Side-chain changes in a minibinder against a DUF2147 domain-containing protein

The chosen site on this Sphingomonadales protein mixes aromatic, polar and charged side chains across several strands and their loops. A binder, here a helical protein of 77 residues, must cover the nonpolar surface while compensating for the water it strips from polar groups. All structures and binding outcomes below come from computational prediction, and none has been measured in the laboratory.

Target sequence: MRKRFVLAAMGALMLPGAAQSQSFFSCKGNDGRFWGLHRVDGSSIQLWNPGKGWSQNLCAERECQITAEQIEMRWNTRSEGQYAYTDTRHHFSVNRRSGTGSLSYISDQWGYDGRPYTPNGWDPHSEGTTPGTCEKYADPEGGPPKF

Starting binder sequence: SVERIKEKLAELASSNGEKVIFSLMIQADEIKELSKDEQKEVINFARKLIKEVTNEDVYAQLERFLGYVKGLKKSNQ

Structure prediction before any mutation:
């Protein structure tokens, strides 16, 4: 019977890995509106809900791009009513080095005949972009001891 | 009326957004019938609500509302 000894090198100690993947950031638009406290953990992003805790991973429903330099989220919503429906595209973006970010929407209103819904000349299209900043934040649940 | 529109705006601001957002769109004709002073009142009220809103769909619809009221003049383009 042949045994293969794989010497686990001292480097087997190797992979402290998990804790460094998690960080917290809090975002606010230049108009003073709070955009939320976020936790990023590798490929997931969660939103803090006071009294309820962390949301499910937003990237399960949003298109996310998470790199060392940038976080981006895009998602769509639809609101349907008796005469029309509204489709809204959202885009959140933040530079992780500078903390500079933006939050935007593009919204279009449609009749069920598929044409733009323009009651009394109301513009069926609406869009806006708000610049803002995000800053590093502490774990709202206290985090592990530093030492 | 102004009070009814303000009630719908407040309901929108406190919601998860879906049904209330559409109720505002249905009321477009009612908004057009407001006086200039009433338009200013609803605009100011919506701006106060925006400062407290954290739901992005609610925010987008409040901004759509503001654009709509301002866009009443743009409807002639």
């Amino acid at each position: 019977m042949r045994k293969r000894f794989v010497l686990a090198a001292m480097g087997a100690l190797m992979l402290p890995g998990a804790a460094q993947s998690q960080s917290f950031f809090s975002c606010k638009g230049n108009d003073g509106r709070f955009w939320g406290l976020h936790r990023v953990d590798g490929s997931s992003i969660q939103l803090w809900n006071p009294g309820k805790g962390w949301s499910q991973n937003l990237c399960a429903e949003r298109e996310c791009q998470i790199t060392a330099e940038q976080i981006e989220m895009r998602w769509n919503t639809r609101s349907e009513g008796q005469y029309a429906y509204t489709d809204t595209r959202h885009h959140f973006s933040v530079n992780r080095r500078s903390g500079t970010g933006s939050l935007s929407y593009i919204s279009d209103q449609w009749g069920y005949d598929g044409r733009p819904y323009t009651p009394n000349g109301w513009d069926p299209h609406s869009e806006g972009t708000t610049p803002g900043t995000c800053e590093k934040y502490a774990d709202p649940e206290g985090g592990p001891p530093k030492f | 009326s102004v009070e009814r529109i303000k009630e719908k705006l407040a309901e929108l601001a406190s919601s998860n957004g879906e049904k209330v957002i559409f109720s505002l769109m249905i009321q477009a004709d009612e908004i057009k019938e407001l006086s200039k002073d009433e338009q200013k009142e609803v605009i100011n009220f919506a701006r106060k609500l925006i400062k407290e809103v954290t739901n992005e769909d609610v925010y987008a619809q409040l901004e759509r509302f503001l654009g709509y009221v301002k866009g009443l003049k743009k409807s002639n383009q």

Every mutation is in the binder. Each round is built on and compared with the current lead, initially the starting design.

In round 1, R64F+Y68F is predicted to impair binding. Both sites lie in the binder's fourth helix, where R64 hydrogen bonds to target S107 and the P124 backbone, and Y68 rests against target W122. Phenylalanine cannot form those bonds, but the variant has no reliable placement on the target, so the cause remains uncertain.

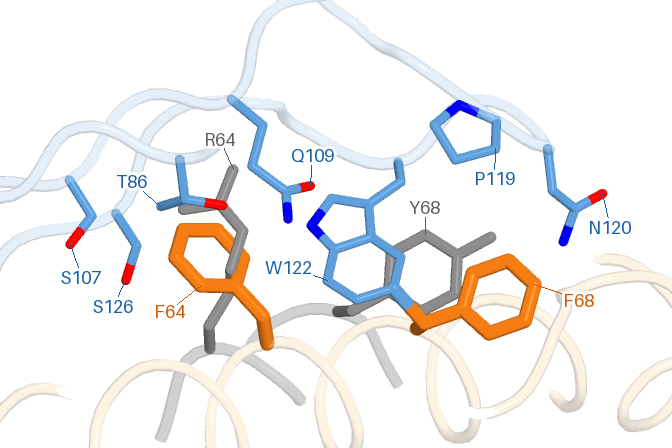
R64F+Y68F near target S107, Q109 and W122, with old side chains gray, new ones orange and target residues blue. In every panel, a dashed line is a polar contact in that particular model; the text follows the consensus of the predictions, so the two can differ.

Round 2 tests I26R+R64Y, which is expected to reduce affinity. I26, in the second helix, has no consistent target contact, while tyrosine replaces the arginine that bonds to target S107. The modelled complex is too uncertain to show what either new residue does.

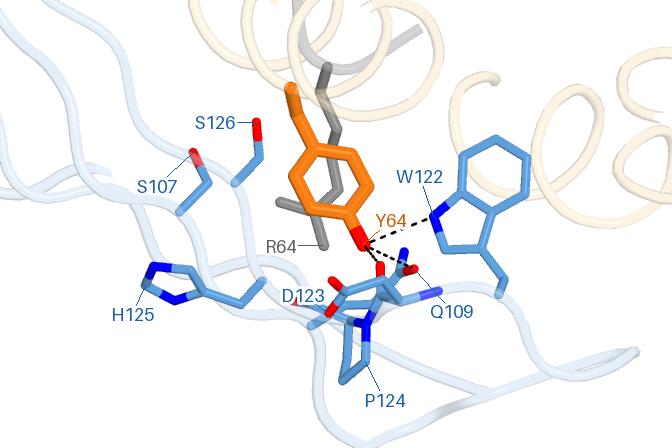
R64Y beside target S107, Q109 and P124.

E18N+I31K, in round 3, is predicted to impair binding. Loop residue E18 bonds to target S79 through its backbone, which asparagine could also do, and I31 only grazes target W122. These contacts do not explain the result, and no dependable new ones are modelled.

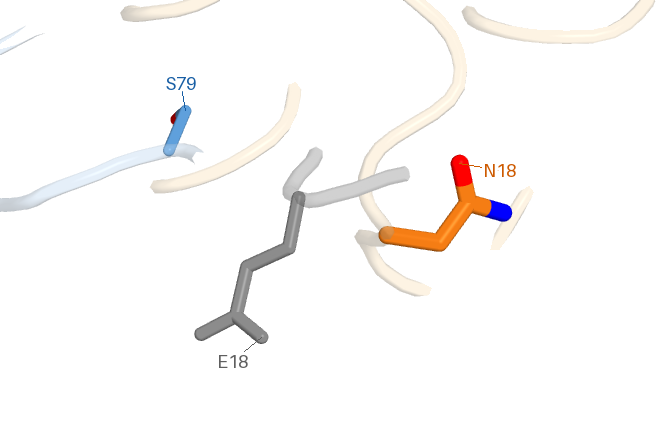
E18N beside target S79.

With E18V+D57P+R64E in round 4, affinity is expected to fall. Proline removes the carboxylate that bonds to target T77 and H90 and may distort the fourth helix, while glutamate reverses the charge facing target S107 and P124. The binder's placement is again unresolved, and no single mutation can be blamed.

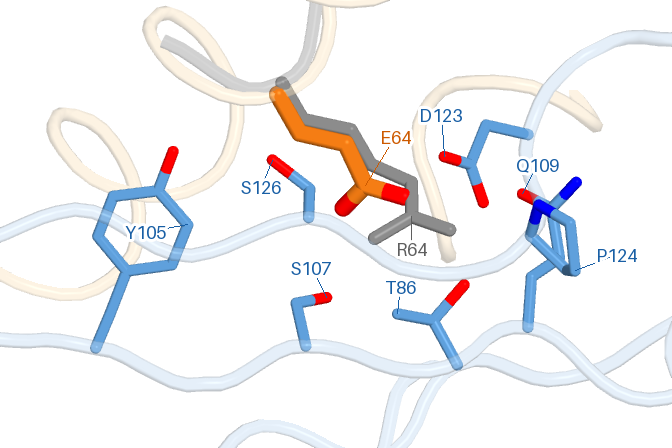
R64E near target S107, Q109 and P124, with the variant overlaid on the earlier design's pose.

Round 5 brings D29N+E56M+R64M and is predicted to impair binding. D29 only brushes target N120, but the methionines remove side chains that form a salt bridge with target R33 and hydrogen bonds around target S107. Those losses may matter, although the model offers no trustworthy complex.

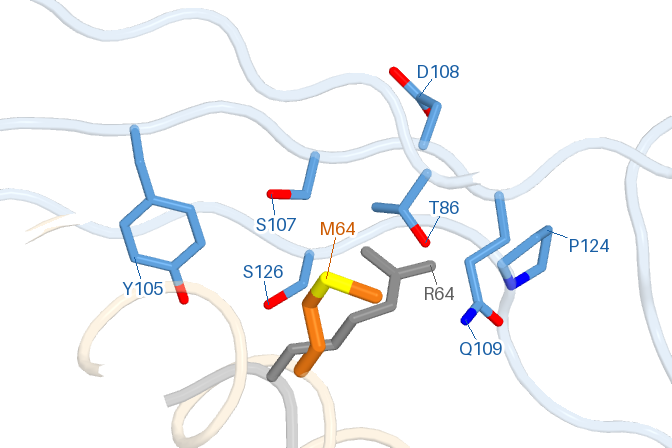
R64M among target Y105, S107, Q109 and P124.

For F22Y+A28M+E56Y, in round 6, reduced affinity is expected. F22 lies against the target's E80 to Y85 stretch, A28 is just within reach of target W122, and E56 pairs with target R33. All three residues grow and the charge pair is forfeited, but the uncertain structure cannot separate these effects.

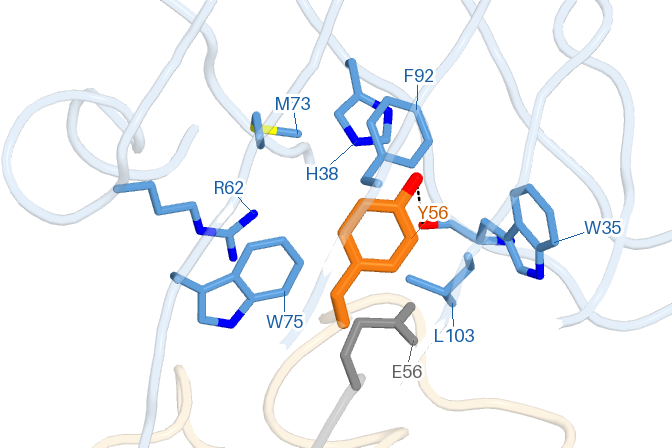
E56Y near target W75, F92 and L103.

In round 7, F22Y+Y68E is predicted to impair binding. A hydroxyl is added to the ring near target G81, and a carboxylate replaces the ring on target W122. An acid is probably a poor partner for that indole, though no reliable complex confirms this.

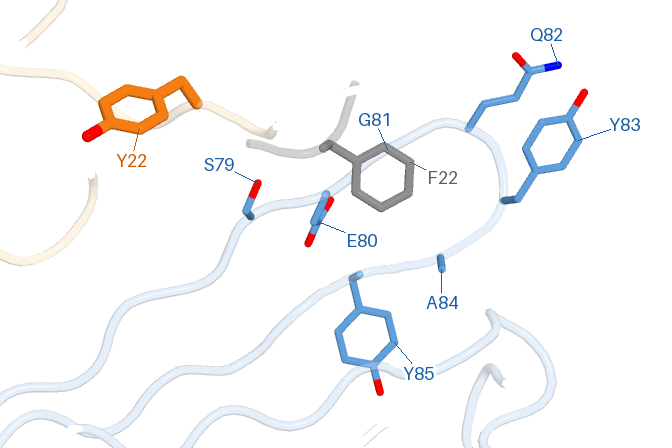
F22Y near target E80, G81 and Y85, with the variant overlaid on the earlier design's pose.

Round 8 tests E56D+R64F, which is expected to enhance affinity. The shorter D56 keeps the salt bridge with target R33 but leaves target L103. F64 trades arginine's hydrogen bonds for broad packing against target S107 to Q109 and P124 to S126, suggesting that a flat ring suits this surface. Binder I26 also reaches target Y83, while bonds to target S79 and H90 disappear. R64F fared differently in round 1, so its effect appears to depend on the accompanying mutation. The pair is carried forward in the current lead.

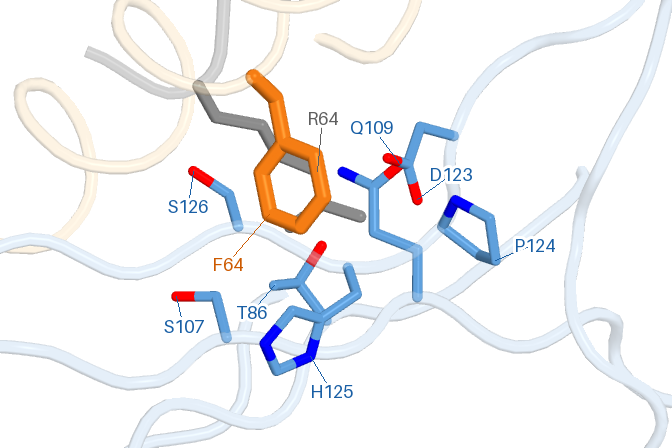
R64F among target S107, Q109, P124, H125 and S126.

V20Q+M25F+D29N, all in the second helix, is predicted to impair binding in round 9. Q20 gains hydrogen bonds to target T86 and the S79 backbone. However, F25 loses methionine's packing on target Q109, Y117 and W122, and N29 gives up the bond to target N120 that D29 makes in the current lead. The losses apparently outweigh the new bonds.

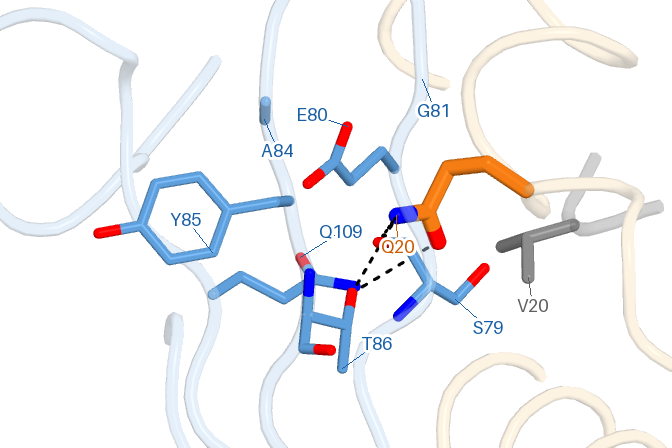
V20Q near target S79, G81 and T86.

In round 10, F22H+I26M+Y68F is expected to reduce affinity. H22 touches target G81 and Q82 but leaves E80, A84 and Y85, while M26 stays on target Y83. F68 keeps target W122 but lacks the hydroxyl that bonded to the target's N120 backbone. Binder Q61 also loses its bonds to target T86 and Q109, so the cost may arise away from the mutated sites.

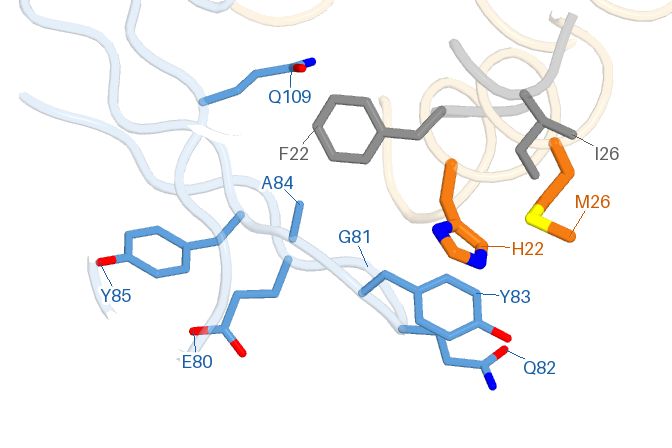
F22H+I26M near target G81, Q82, Y83 and A84.

Round 11, K32S+V53I+Y59L, is predicted to impair binding severely. K32 reaches the target's N120 backbone, loop residue V53 skims target R33, and Y59 packs against target R33 and Y105. Serine and leucine plausibly fall short of these partners, but the variant cannot be placed with confidence.

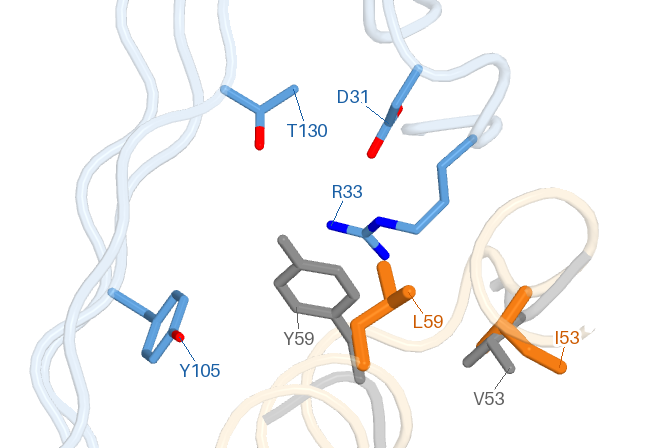
Y59L+V53I near target D31, R33 and Y105, with the variant overlaid on the earlier design's pose.

With F22D+A60V+Y68F in round 12, affinity is expected to rise greatly. D22 exchanges broad aromatic packing for contact with target G81 and Q82, including a hydrogen bond to the Q82 backbone. V60 packs on target Y105, where alanine only skirted target T88 and S107, and F68 stays on target W122. Binder I21 gains target A84 and Y85, and binder M25 gains target P119. Because Y68F also appears in rounds 1 and 10, the polar anchor and better-filled space are the likelier causes, though neither is isolated. All three mutations join the current lead.

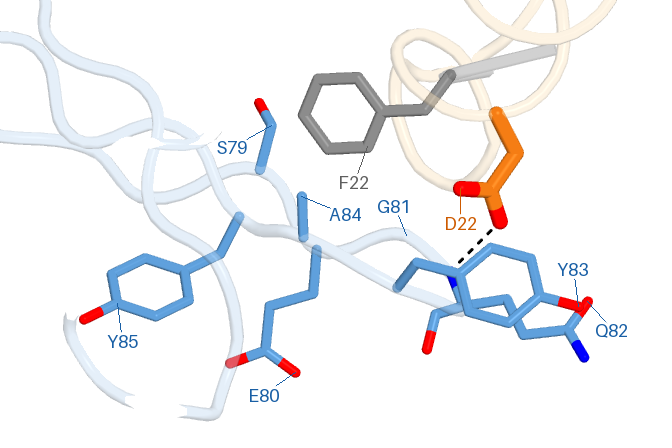
F22D beside target G81, Q82 and A84.

Q39L+V53I+G67K, in round 13, is predicted to improve binding. Position 39, in the third helix, has no lasting target contact before or after, and position 53 remains at the fringe of target R33 and F34. K67 supplies a side chain where there was none, forming a salt bridge with target D123 and a hydrogen bond to the target's H125 backbone. This charge pairing is the most plausible source of the gain, although binder I50 also picks up target D31. The variant becomes the current lead.

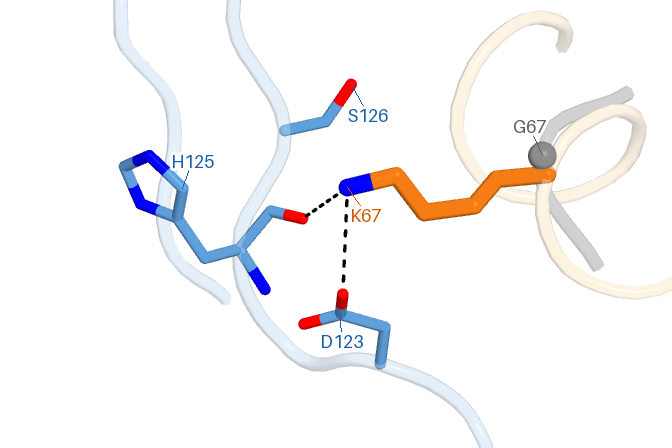
G67K beside target D123, H125 and S126.

Round 14 tests I21Q+D29K, which is expected to leave affinity about the same. Q21 replaces packing on target A84, Q109 and Y117 with hydrogen bonds to target T86 and the A84 backbone, while K29 loses the bond to target N120. The changes may offset each other or matter little, and neither is kept.

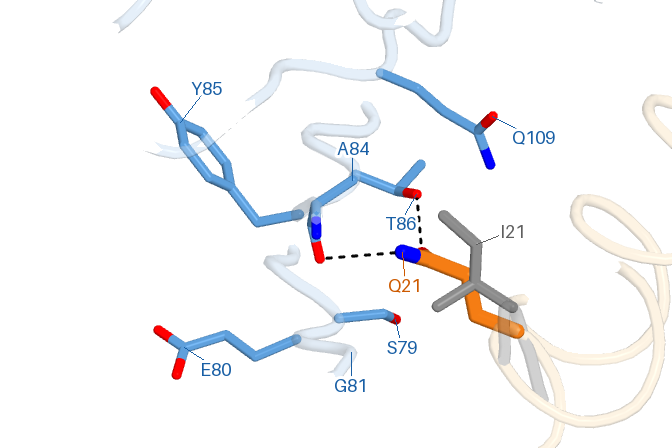
I21Q near target A84, T86 and Q109.

In round 15, M25F+K32L is predicted to impair binding. F25 loses methionine's contacts with target Y117, P119 and W122, L32 touches target N120 without lysine's hydrogen bond, and binder D22 loses its bond to target Q82. Phenylalanine at 25 also disengages in round 9, suggesting that a flexible chain fits here better than a rigid ring.

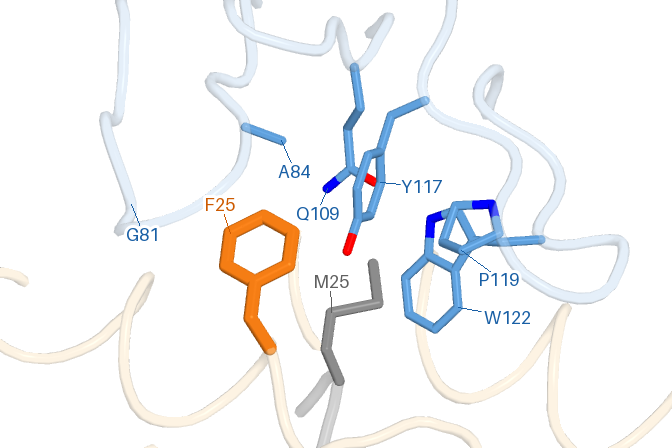
M25F near target Y117, P119 and W122.

For V60L+F68W, in round 16, a large reduction in affinity is expected. L60 still packs on target T88 and Y105, and W68 keeps target W122 while adding a bond to the target's N120 backbone. Yet binder M25, A28 and D29 lose their respective contacts with target Y117, W122 and N120. The added bulk may push the second helix out of place.

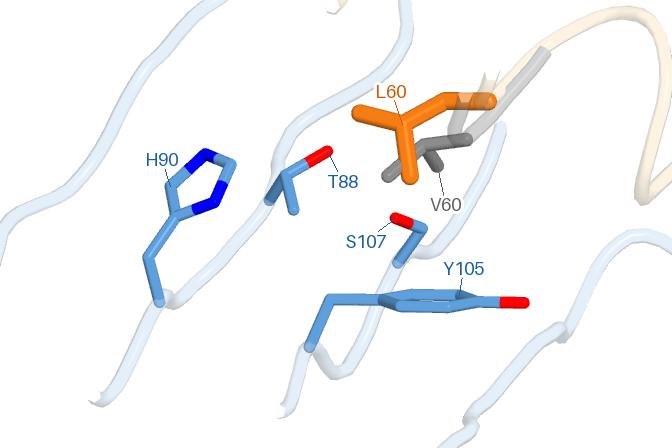
V60L among target T88, H90, Y105 and S107.

I50V+K51Q+F65Y, in round 17, is predicted to leave binding essentially unchanged. In the third helix, the smaller V50 draws back from target D31 and R33, while Q51 retains lysine's contact with target G32. Y65 rests on target W122 as phenylalanine did. These positions seem to tolerate modest changes, and the current lead stands.

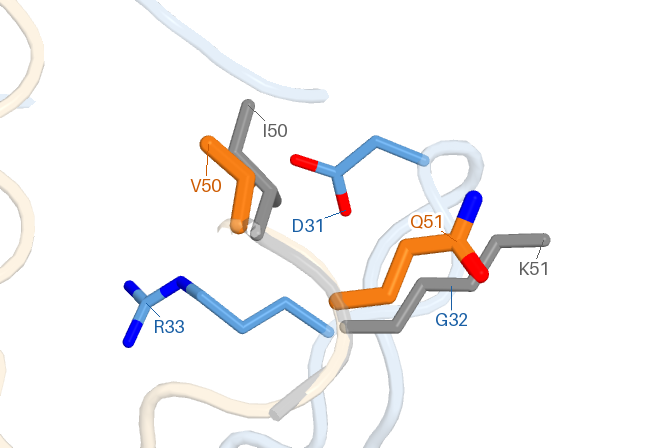
K51Q+I50V near target D31, G32 and R33.

The best design overall comes from round 13 and carries F22D+Q39L+V53I+E56D+A60V+R64F+G67K+Y68F. Its interface is modelled with confidence, and it is predicted to bind far better than the starting design.

Final binder sequence: SVERIKEKLAELASSNGEKVIDSLMIQADEIKELSKDELKEVINFARKLIKEITNDDVYVQLEFFLKFVKGLKKSNQ

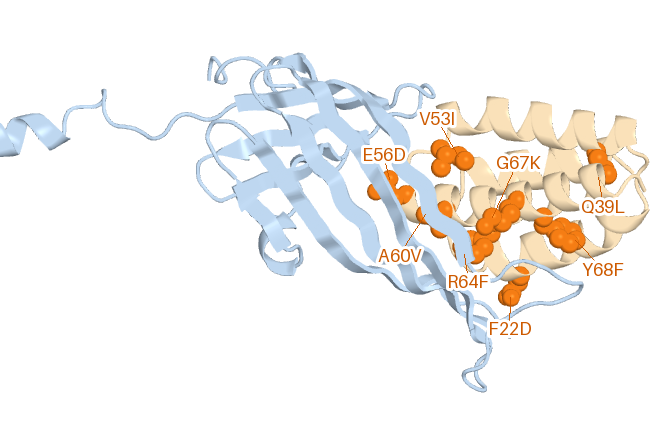
The final complex, with the target pale blue, the binder pale orange and side chains that differ from the start as orange spheres.

The predictions favor a snug nonpolar center on the binder's second and fourth helices. Phenylalanine at 64 spans target S107 to Q109 and P124 to S126, and valine at 60 meets target T88 and Y105. Aromatic rings at 65 and 68, methionine at 25 and alanine at 28 gather around target W122, while tyrosine at 59 lies against target R33 and Y105.

Around this center, the favored binder residues are polar and matched to their partners: aspartate at 56 for target R33, lysine at 67 for target D123, aspartate at 22 for the target's Q82 backbone and lysine at 32 for target N120. Binder D57 bonds to target T77 and H90, and binder Q61 to target T86 and Q109.

The predictions argue against phenylalanine at 25, enlarging 60 and 68 together, and removing the acid at 56, and they suggest that an extra hydrogen bond is of little use if nearby packing is lost. Since every round combines mutations, these preferences are firmer for the combinations than for any single residue.